# Side-chain replacements in a nanobody directed at a cyclic nucleotide-binding domain

Target, a cyclic nucleotide-binding domain-containing protein from Chloroflexota: MFLDNMSVDEPNHWLVTWAYGGETFEMLRSYAEEVRYPARATIFSEGDPSDAMYLIVEGMALVTHIDENGEERTLSIVTEGQSFGEVGLLLGQPRHATIAAGLDMRLLKITPAVLQQLEKDKPGLMLTVYKTLAQTLADQWMRGAPWATKSRKVG

Starting nanobody: EVQLLESGGGLVQPGGSLRLSCAASGRTSSISFMGWFRQAPGKGREFVATIYWRSDFTYYGDSVKGRFTISRDNSKNTAYLQMNSLRAEDTAVYYCAALVYTNVLLSDEGNYDYWGQGTQVTVSS

Structure prediction before any mutation:
Amino acid sequence: MFLDNMSVDEPNHWLVTWAYGGETFEMLRSYAEEVRYPARATIFSEGDPSDAMYLIVEGMALVTHIDENGEERTLSIVTEGQSFGEVGLLLGQPRHATIAAGLDMRLLKITPAVLQQLEKDKPGLMLTVYKTLAQTLADQWMRGAPWATKSRKVG
Amino acid sequence: EVQLLESGGGLVQPGGSLRLSCAASGRTSSISFMGWFRQAPGKGREFVATIYWRSDFTYYGDSVKGRFTISRDNSKNTAYLQMNSLRAEDTAVYYCAALVYTNVLLSDEGNYDYWGQGTQVTVSS
């Protein structure tokens, strides 16, 4: 089983979705392109056009930033069962961070065309995808993700 | 729920070394990172170092880079902080912390879900 050893106490939201149904994952996989990156490869850079979001099937990605001195600094990681690249895609904005492969990776690449086709063919699945995205983004907002704006105020 | 217990603190002279241990128990399979923060008197908690529980990826605060090394022994559910070339400025209570969610800033204490009670490190001549 793809996700045999996962904890569900405070899981990432894509892992919960995949744990309940290999069929849900397999259906999404049949619409999306699987892509591979070797360790250390750049998947996309801050400022690039947002043309897709990605789900991590295997591996680990590094969220990085180039500082004022040109030094690459790692801000966080994204691991198996998590997604990245959705913020810029959903907002129609350039990439907010640089993402590089920390290990050899297998990803599902989900483009706007894939999302559009899912909306047409599999609206129930697409509802699950959007709910998962909403929960993921809400968690990131509450925890201060690396790309979150400093202008967010709590009181 | 995860429980963290630090040990290994103490008094050491400048230039000396100490090794801190943090033993995790409970639902440790949920842990993504184990890290260390420190708090000097009258100051906020400062990020020291963190290690990804499933690989050798490590991340260090600028003030300790090159002097401190974080490591792990998953068979004992324990993280270690080797502190070398200690300075008076390293005097603090050192807290072990565990992080469950990974797509967050690794250096922000607010993102760590579980905390130990702390162990005192004192560097004085």
């Amino acid at each position: 089983m793809f996700l045999d050893n996962m904890s569900v106490d405070e899981p990432n939201h894509w892992l919960v979705t995949w744990a309940y149904g290999g069929e849900t994952f397999e259906m999404l996989r049949s619409y999306a392109e699987e892509v591979r990156y070797p360790a250390r490869a750049t998947i996309f850079s801050e400022g690039d056009p947002s043309d897709a979001m990605y789900l991590i099937v295997e591996g680990m990605a590094l969220v990085t930033h180039i500082d004022e001195n040109g030094e690459e600094r790692t801000l966080s990681i994204v691991t198996e069962g998590q997604s990245f690249g959705e913020v810029g895609l959903l907002l129609g904005q350039p990439r907010h961070a640089t993402i590089a492969a920390g290990l050899d990776m297998r990803l599902l690449k989900i483009t706007p065309a894939v999302l559009q086709q899912l909306e047409k063919d599999k609206p129930g699945l697409m509802l699950t995808v959007y709910k998962t995205l909403a929960q993921t983004l809400a968690d990131q907002w509450m925890r201060g993700a690396p790309w979150a704006t400093k202008s967010r105020k709590v009181g | 729920e995860v429980q963290l217990l630090e040990s290994g603190g103490g008094l050491v002279q400048p230039g000396g070394s100490l090794r801190l241990s943090c033993a995790a128990s409970g639902r440790t399979s949920s842990i993504s990172f184990m890290g260390w923060f420190r708090q000097a008197p009258g100051k906020g908690r400062e990020f020291v170092a963190t290690i990804y529980w499933r690989s050798d990826f490590t991340y260090y605060g600028d003030s300790v880079k090159g002097r401190f090394t974080i490591s792990r022994d998953n068979s004992k559910n324990t993280a270690y902080l080797q502190m070398n070339s200690l300075r008076a400025e390293d005097t603090a209570v050192y807290y072990c912390a565990a992080l469950v969610y990974t797509n967050v800033l690794l250096s922000d204490e607010g993102n760590y879900d579980y905390w130990g009670q702390g162990t005192q490190v004192t560097v004085s001549s």

The site centred on a target strand running from Arg73 to Thr79. The nanobody's CDR3 paired with its backbone, while aromatic residues of CDR1 and CDR2 covered target Ile77 and its neighbours. Salt bridges to target Asp9, Arg73 and Arg143 bordered the site.

All structures and all effects on binding were computed rather than measured. Numbering is sequential along each chain, without an antibody scheme, and residues belong to the nanobody unless assigned to the target.

## Trial 1: Phe57 to Asn

The starting design received asparagine in place of Phe57, a CDR2 residue lying against target Leu62, Thr74 and Ile77. Computed binding went down, and no reliable complex emerged. A small amide was probably poor cover for this largely nonpolar patch.

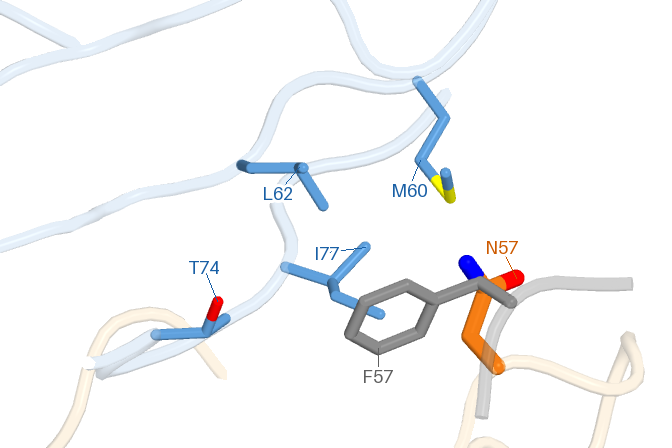
Asparagine in place of Phe57 near target Met60, Leu62, Thr74 and Ile77, with the old side chain gray, the new one orange and target residues blue. Throughout, dashed lines are the polar contacts of just the one model drawn; the description keeps to bonds found in a majority of the models.

## Trial 2: Phe57 to Val

Valine in place of Phe57 put a short, branched hydrocarbon where the ring had met the same patch. This was predicted to diminish binding, leaving the binding mode uncertain. Nonpolar character alone seemed insufficient without the ring's reach.

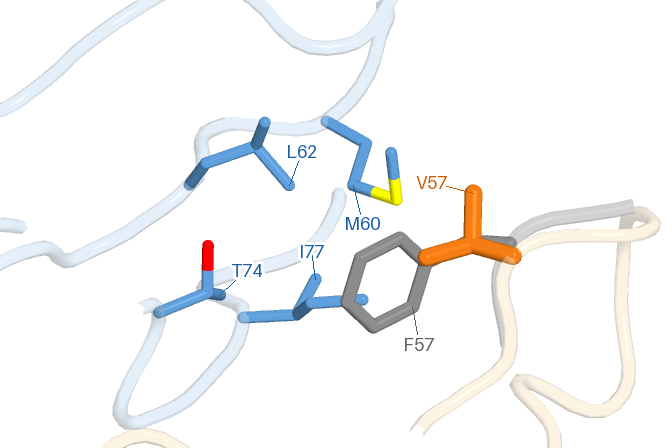
Valine in place of Phe57, with target Met60, Leu62, Thr74 and Ile77.

## Trial 3: Phe33 to Tyr

In CDR1, tyrosine in place of Phe33 added a hydroxyl to a ring resting on target Ile77. Computed binding fell. The nanobody could not be placed with confidence, so crowding by the hydroxyl was only a possible explanation.

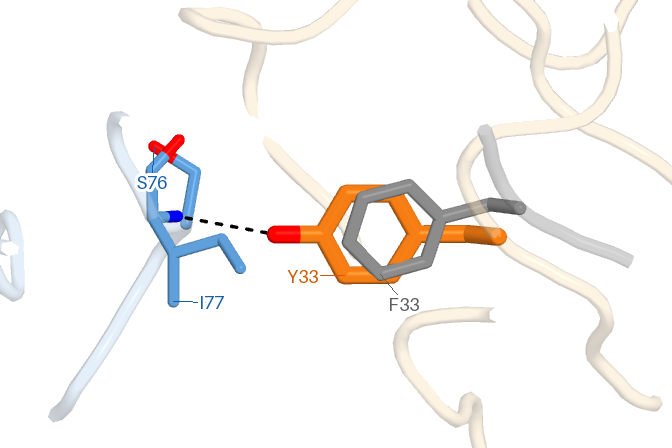
Tyrosine in place of Phe33, beside target Ser76 and Ile77.

## Trial 4: Leu106 to Tyr

Tyrosine was tried in place of Leu106, which contacted target Leu75 and Ser76 and shared a backbone hydrogen bond with the former. The replacement was predicted to diminish binding and gave no dependable structure. The larger ring may have obstructed the close approach that backbone pairing requires. The starting design remained the running best.

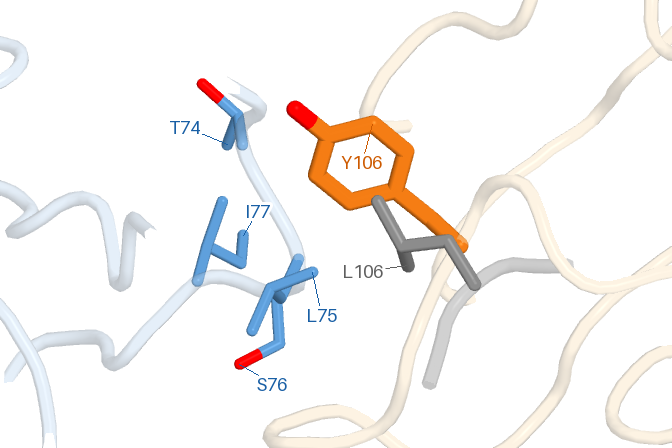
Tyrosine in place of Leu106, along target Thr74 to Ile77.

## Trial 5: Phe33 to Asn and Tyr59 to Gln

This trial combined asparagine in place of Phe33 with glutamine in place of Tyr59. Phe33 had contacted target Ile77, while Tyr59, in CDR2, had leaned on target Thr74 and hydrogen-bonded to its backbone. Computed binding went up, and the pair entered the running best.

Asn33 only grazed target Ile77, Gln59 kept the hydrogen bond, and Arg27 lost its salt bridge to target Asp9. These contacts did not explain the gain, and neither replacement could be credited alone.

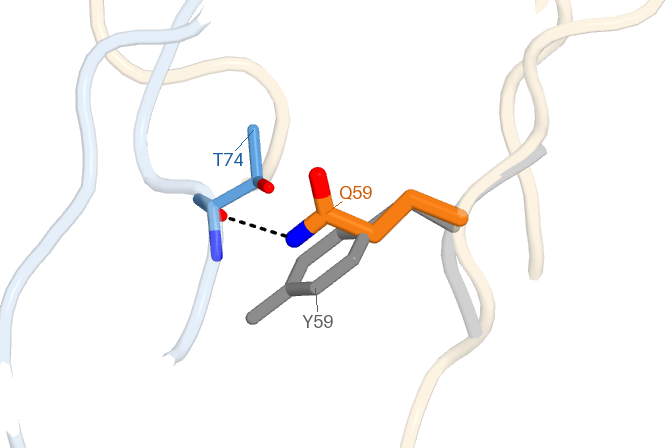
Glutamine in place of Tyr59, next to target Thr74.

## Trial 6: Leu105 to Asp

Aspartate in place of Leu105 introduced a charge at a CDR3 position that now touched target Leu75. Computed binding dropped sharply, with no trustworthy placement. Shielding a carboxylate from water against a hydrocarbon side chain was likely costly.

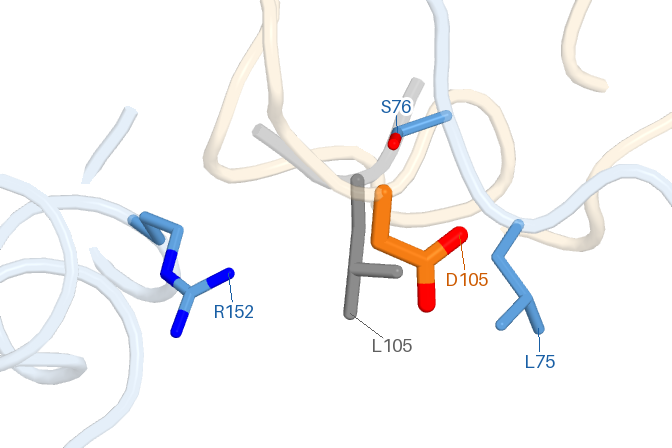
Aspartate in place of Leu105, with target Leu75, Ser76 and Arg152.

## Trial 7: Tyr52 to Leu

Leucine was put in place of Tyr52, the CDR2 ring spanning target Met60, Ile77 and Thr79. This was predicted to diminish binding, and the complex was poorly defined. Leucine presumably could not cover as broad a surface.

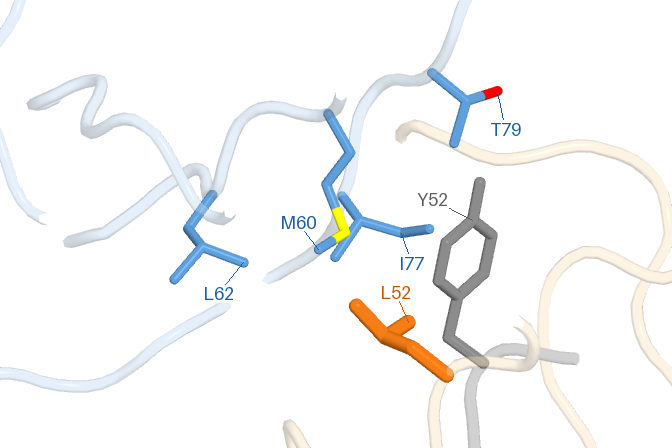
Leucine in place of Tyr52, facing target Met60, Leu62, Ile77 and Thr79.

## Trial 8: Tyr52 to Leu and Thr102 to Ala

Leucine in place of Tyr52 was next paired with alanine in place of Thr102. Both original residues touched target Ile77 and Thr79, and Thr102, in CDR3, also hydrogen-bonded to target Gln82. Computed binding went down steeply, again without a reliable structure. The loss exceeded that with Leu52 alone, suggesting that threonine's hydroxyl or methyl group contributed.

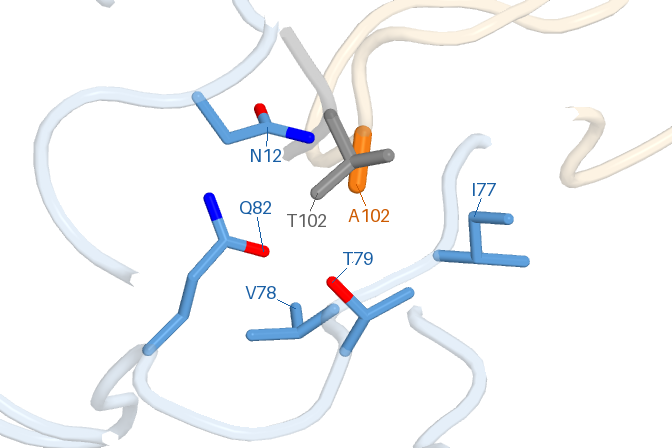
Alanine in place of Thr102, among target Asn12, Ile77, Val78, Thr79 and Gln82.

## Trial 9: Tyr101 to Leu and Asn103 to Ser

CDR3 received leucine in place of Tyr101 and serine in place of Asn103. Tyr101 had lain against target Asn12 and Arg143, while Asn103 had paired with the backbone of target Ile77 and touched target Val78 and Gln140. Together they were predicted to diminish binding greatly. No convincing complex formed, and the loss could not be apportioned.

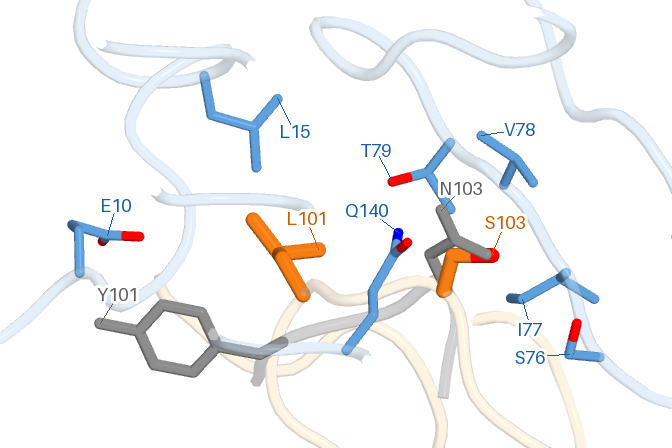
Leucine in place of Tyr101 and serine in place of Asn103, near target Glu10, Leu15, Ile77, Val78 and Gln140.

## Trial 10: Phe57 to Asp

Aspartate was tried in place of Phe57, whose contacts now included target Met60 alongside Leu62, Thr74 and Ile77. Computed binding fell heavily, and the placement became unreliable. The charge probably added a desolvation penalty to the loss of ring packing.

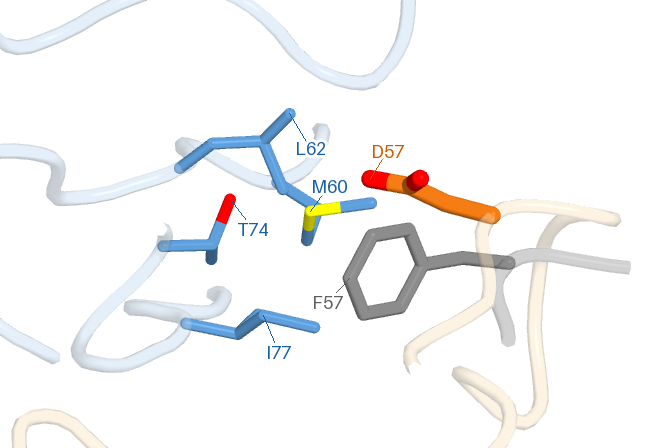
Aspartate in place of Phe57, opposite target Met60, Leu62, Thr74 and Ile77.

## Trial 11: Asn103 to Asp

Aspartate in place of Asn103 kept the shape but charged the side chain beside target Val78 and Gln140. It was predicted to diminish binding severely and yielded no credible arrangement. A carboxylate so near the paired backbones may have lacked both water and hydrogen-bond donors.

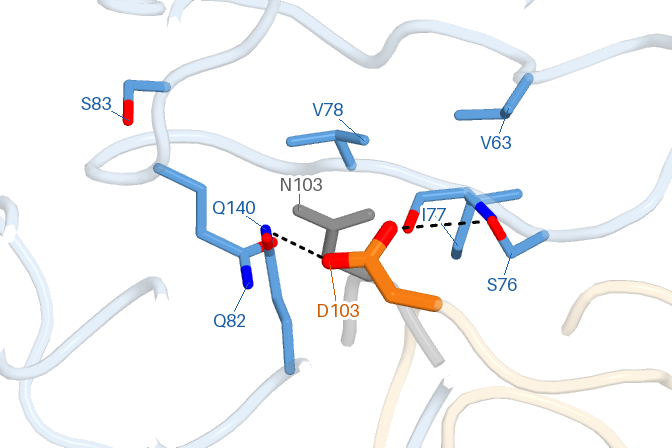
Aspartate in place of Asn103, with target Ser76, Ile77, Val78 and Gln140.

## Trial 12: Asn103 to Gly

Glycine in place of Asn103 removed the side chain that touched target Val78 and Gln140. This was predicted to boost binding, and Gly103 joined the running best.

The nanobody shifted but kept its backbone bond to target Ile77. New hydrogen bonds ran from the backbone of Thr102 to target Gln82 and from that of Val104 to target Ser76. Glycine's small size and flexibility plausibly let the loop settle against the strand.

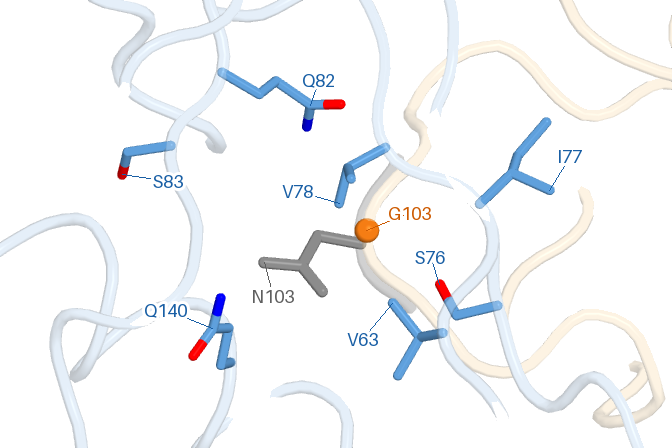
Glycine in place of Asn103, with target Ser76, Ile77, Val78, Gln82 and Gln140.

## Trial 13: Tyr101 to Val

Valine was put in place of Tyr101, which now contacted target Pro11, Asn12, Leu15 and Arg143 and hydrogen-bonded to the proline's backbone. Computed binding went far down. The nanobody moved, and Val101 touched only target Arg143, apparently too short to reach the target's N-terminal segment.

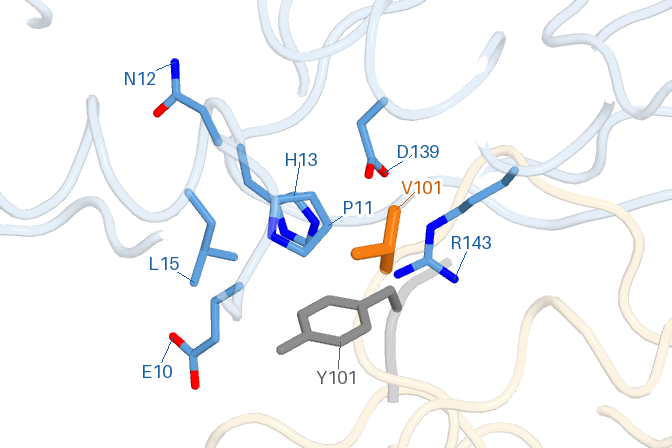
Valine in place of Tyr101, near target Pro11, Asn12, Leu15 and Arg143.

## Trial 14: Ser107 to Glu

Glutamate in place of Ser107 altered a CDR3 position with no persistent target contact. Computed binding rose, and Glu107 was carried into the running best.

It formed a salt bridge with target Arg73, which also gained packing from Gln59 and a hydrogen bond from the Tyr60 backbone, although Phe57 lost touch with target Met60. The long acidic side chain probably helped by reaching the arginine and holding it in position.

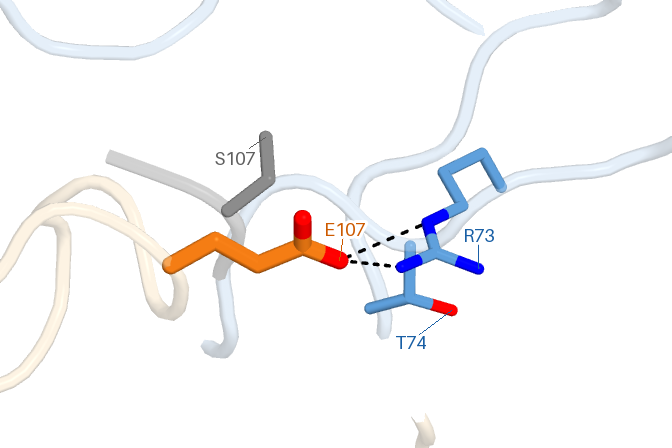
Glutamate in place of Ser107, beside target Arg73 and Thr74.

## Trial 15: Gln59 to Tyr

Tyrosine in place of Gln59 restored the original residue where glutamine touched target Arg73 and Thr74 and bonded to the latter's backbone. Computed binding was essentially unchanged, and the running best kept Gln59.

Tyr59 preserved the contacts with target Thr74. Phe57 regained target Met60, while contacts lapsed between Tyr60 and target Arg73, Tyr101 and target Glu10, and Leu106 and target Ile77. Either hydrogen-bond donor seemed adequate, hinting that the gain in trial 5 owed more to Asn33, though the background had since changed.

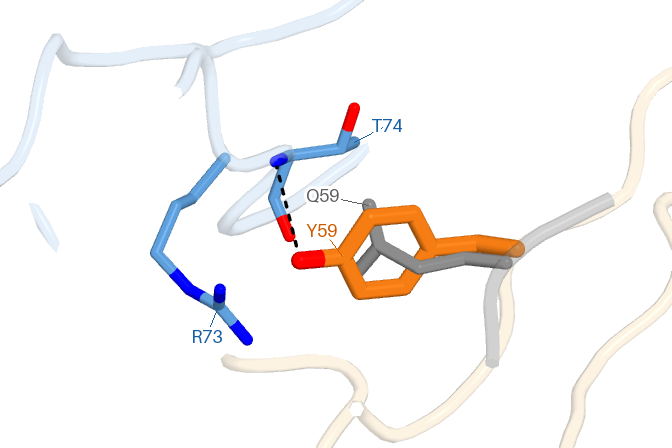
Tyrosine in place of Gln59, beside target Arg73 and Thr74.

## Trial 16: Asn33 to Ile and Gly103 to Thr

Isoleucine in place of Asn33 accompanied threonine in place of Gly103. Asn33 had just brushed target Ile77, and Gly103 had paired with its backbone. The combination was predicted to diminish binding.

Ile33 packed against target Ile77, and Thr103 against target Val78 and Gln140, but the backbone hydrogen bonds from position 103 to target Ile77 and from Val104 to target Ser76 disappeared. Added bulk at either position may have pushed the loop off the strand.

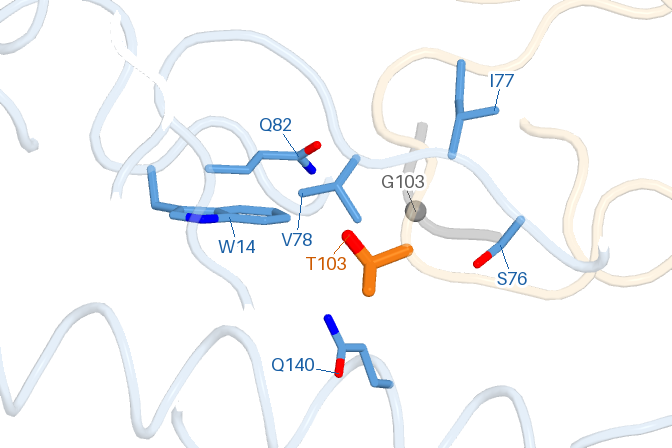
Threonine in place of Gly103, with target Ser76, Ile77, Val78 and Gln140.

## Trial 17: Phe57 to Met and Thr102 to Ser

Methionine in place of Phe57 was combined with serine in place of Thr102. Phe57 had covered target Leu62 and Thr74, while Thr102 had touched target Ile77 and Thr79 and hydrogen-bonded to target Gln82. Computed binding declined steeply.

Met57 kept the ring's partners and added target Ile77, whereas Ser102 made only glancing contacts. Threonine's methyl group may have braced its hydrogen bonds, although methionine could have shared in the loss.

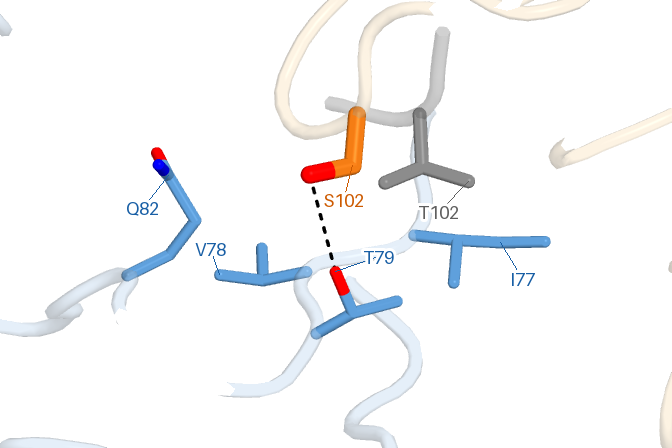
Serine in place of Thr102, with target Ile77, Val78, Thr79 and Gln82.

## Trial 18: Gly103 to Asn and Glu107 to Ala

Asparagine in place of Gly103 came with alanine in place of Glu107, at positions that had bonded to the backbone of target Ile77 and bridged to target Arg73, respectively. Computed binding went down.

The nanobody shifted. Asn103 kept the backbone bond and touched target Val78, but Ala107 found no stable partner, and Gln59 and Tyr60 also let go of target Arg73. The result agreed with trials 12 and 14 without separating the two effects.

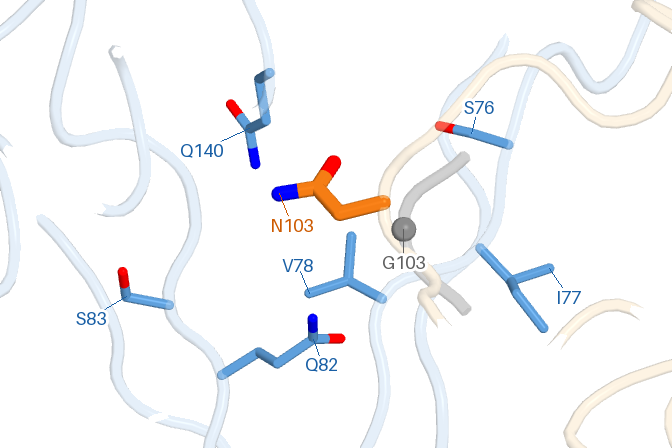
Asparagine in place of Gly103, with target Ser76, Ile77, Val78 and Gln140.

## The resulting design

The best design overall was that of trial 14, carrying Asn33, Gln59, Gly103 and Glu107: EVQLLESGGGLVQPGGSLRLSCAASGRTSSISNMGWFRQAPGKGREFVATIYWRSDFTQYGDSVKGRFTISRDNSKNTAYLQMNSLRAEDTAVYYCAALVYTGVLLEDEGNYDYWGQGTQVTVSS

Its computed binding was far above that of the starting nanobody, although the modelled interface was only moderately confident.

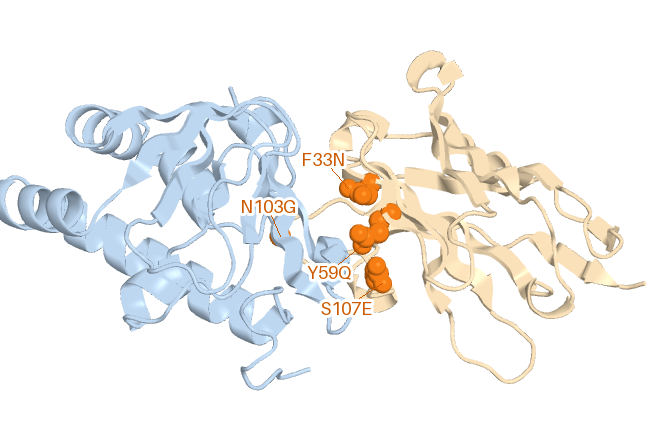
The final complex, with the target pale blue, the nanobody pale orange and side chains that differ from the start as orange spheres.

## What the target wants from a binder

The predictions favored close CDR3 pairing with the target strand from Leu75 to Ile77, with glycine at position 103 and leucines at 105 and 106. Threonine at 102 supplied packing and hydrogen bonds to target Gln82, and tyrosine at 101 reached the target's N-terminal loop. Aromatic rings at 52 and 57 suited the largely nonpolar surface around target Met60, Leu62 and Ile77.

Acidic residues were favored where they met a positive charge: Glu107 joined Asp62 at target Arg73, and Asp108 paired with target Lys153. Position 59 accepted glutamine or tyrosine as a donor to the backbone of target Thr74, and a small polar residue at 33 was favored on less direct evidence.

The predictions argued against aspartate at 57, 103 or 105, smaller side chains at 52, 57, 101 or 102, and tyrosine at 33 or 106. Extra side-chain packing did not appear to repay lost backbone hydrogen bonds along the strand.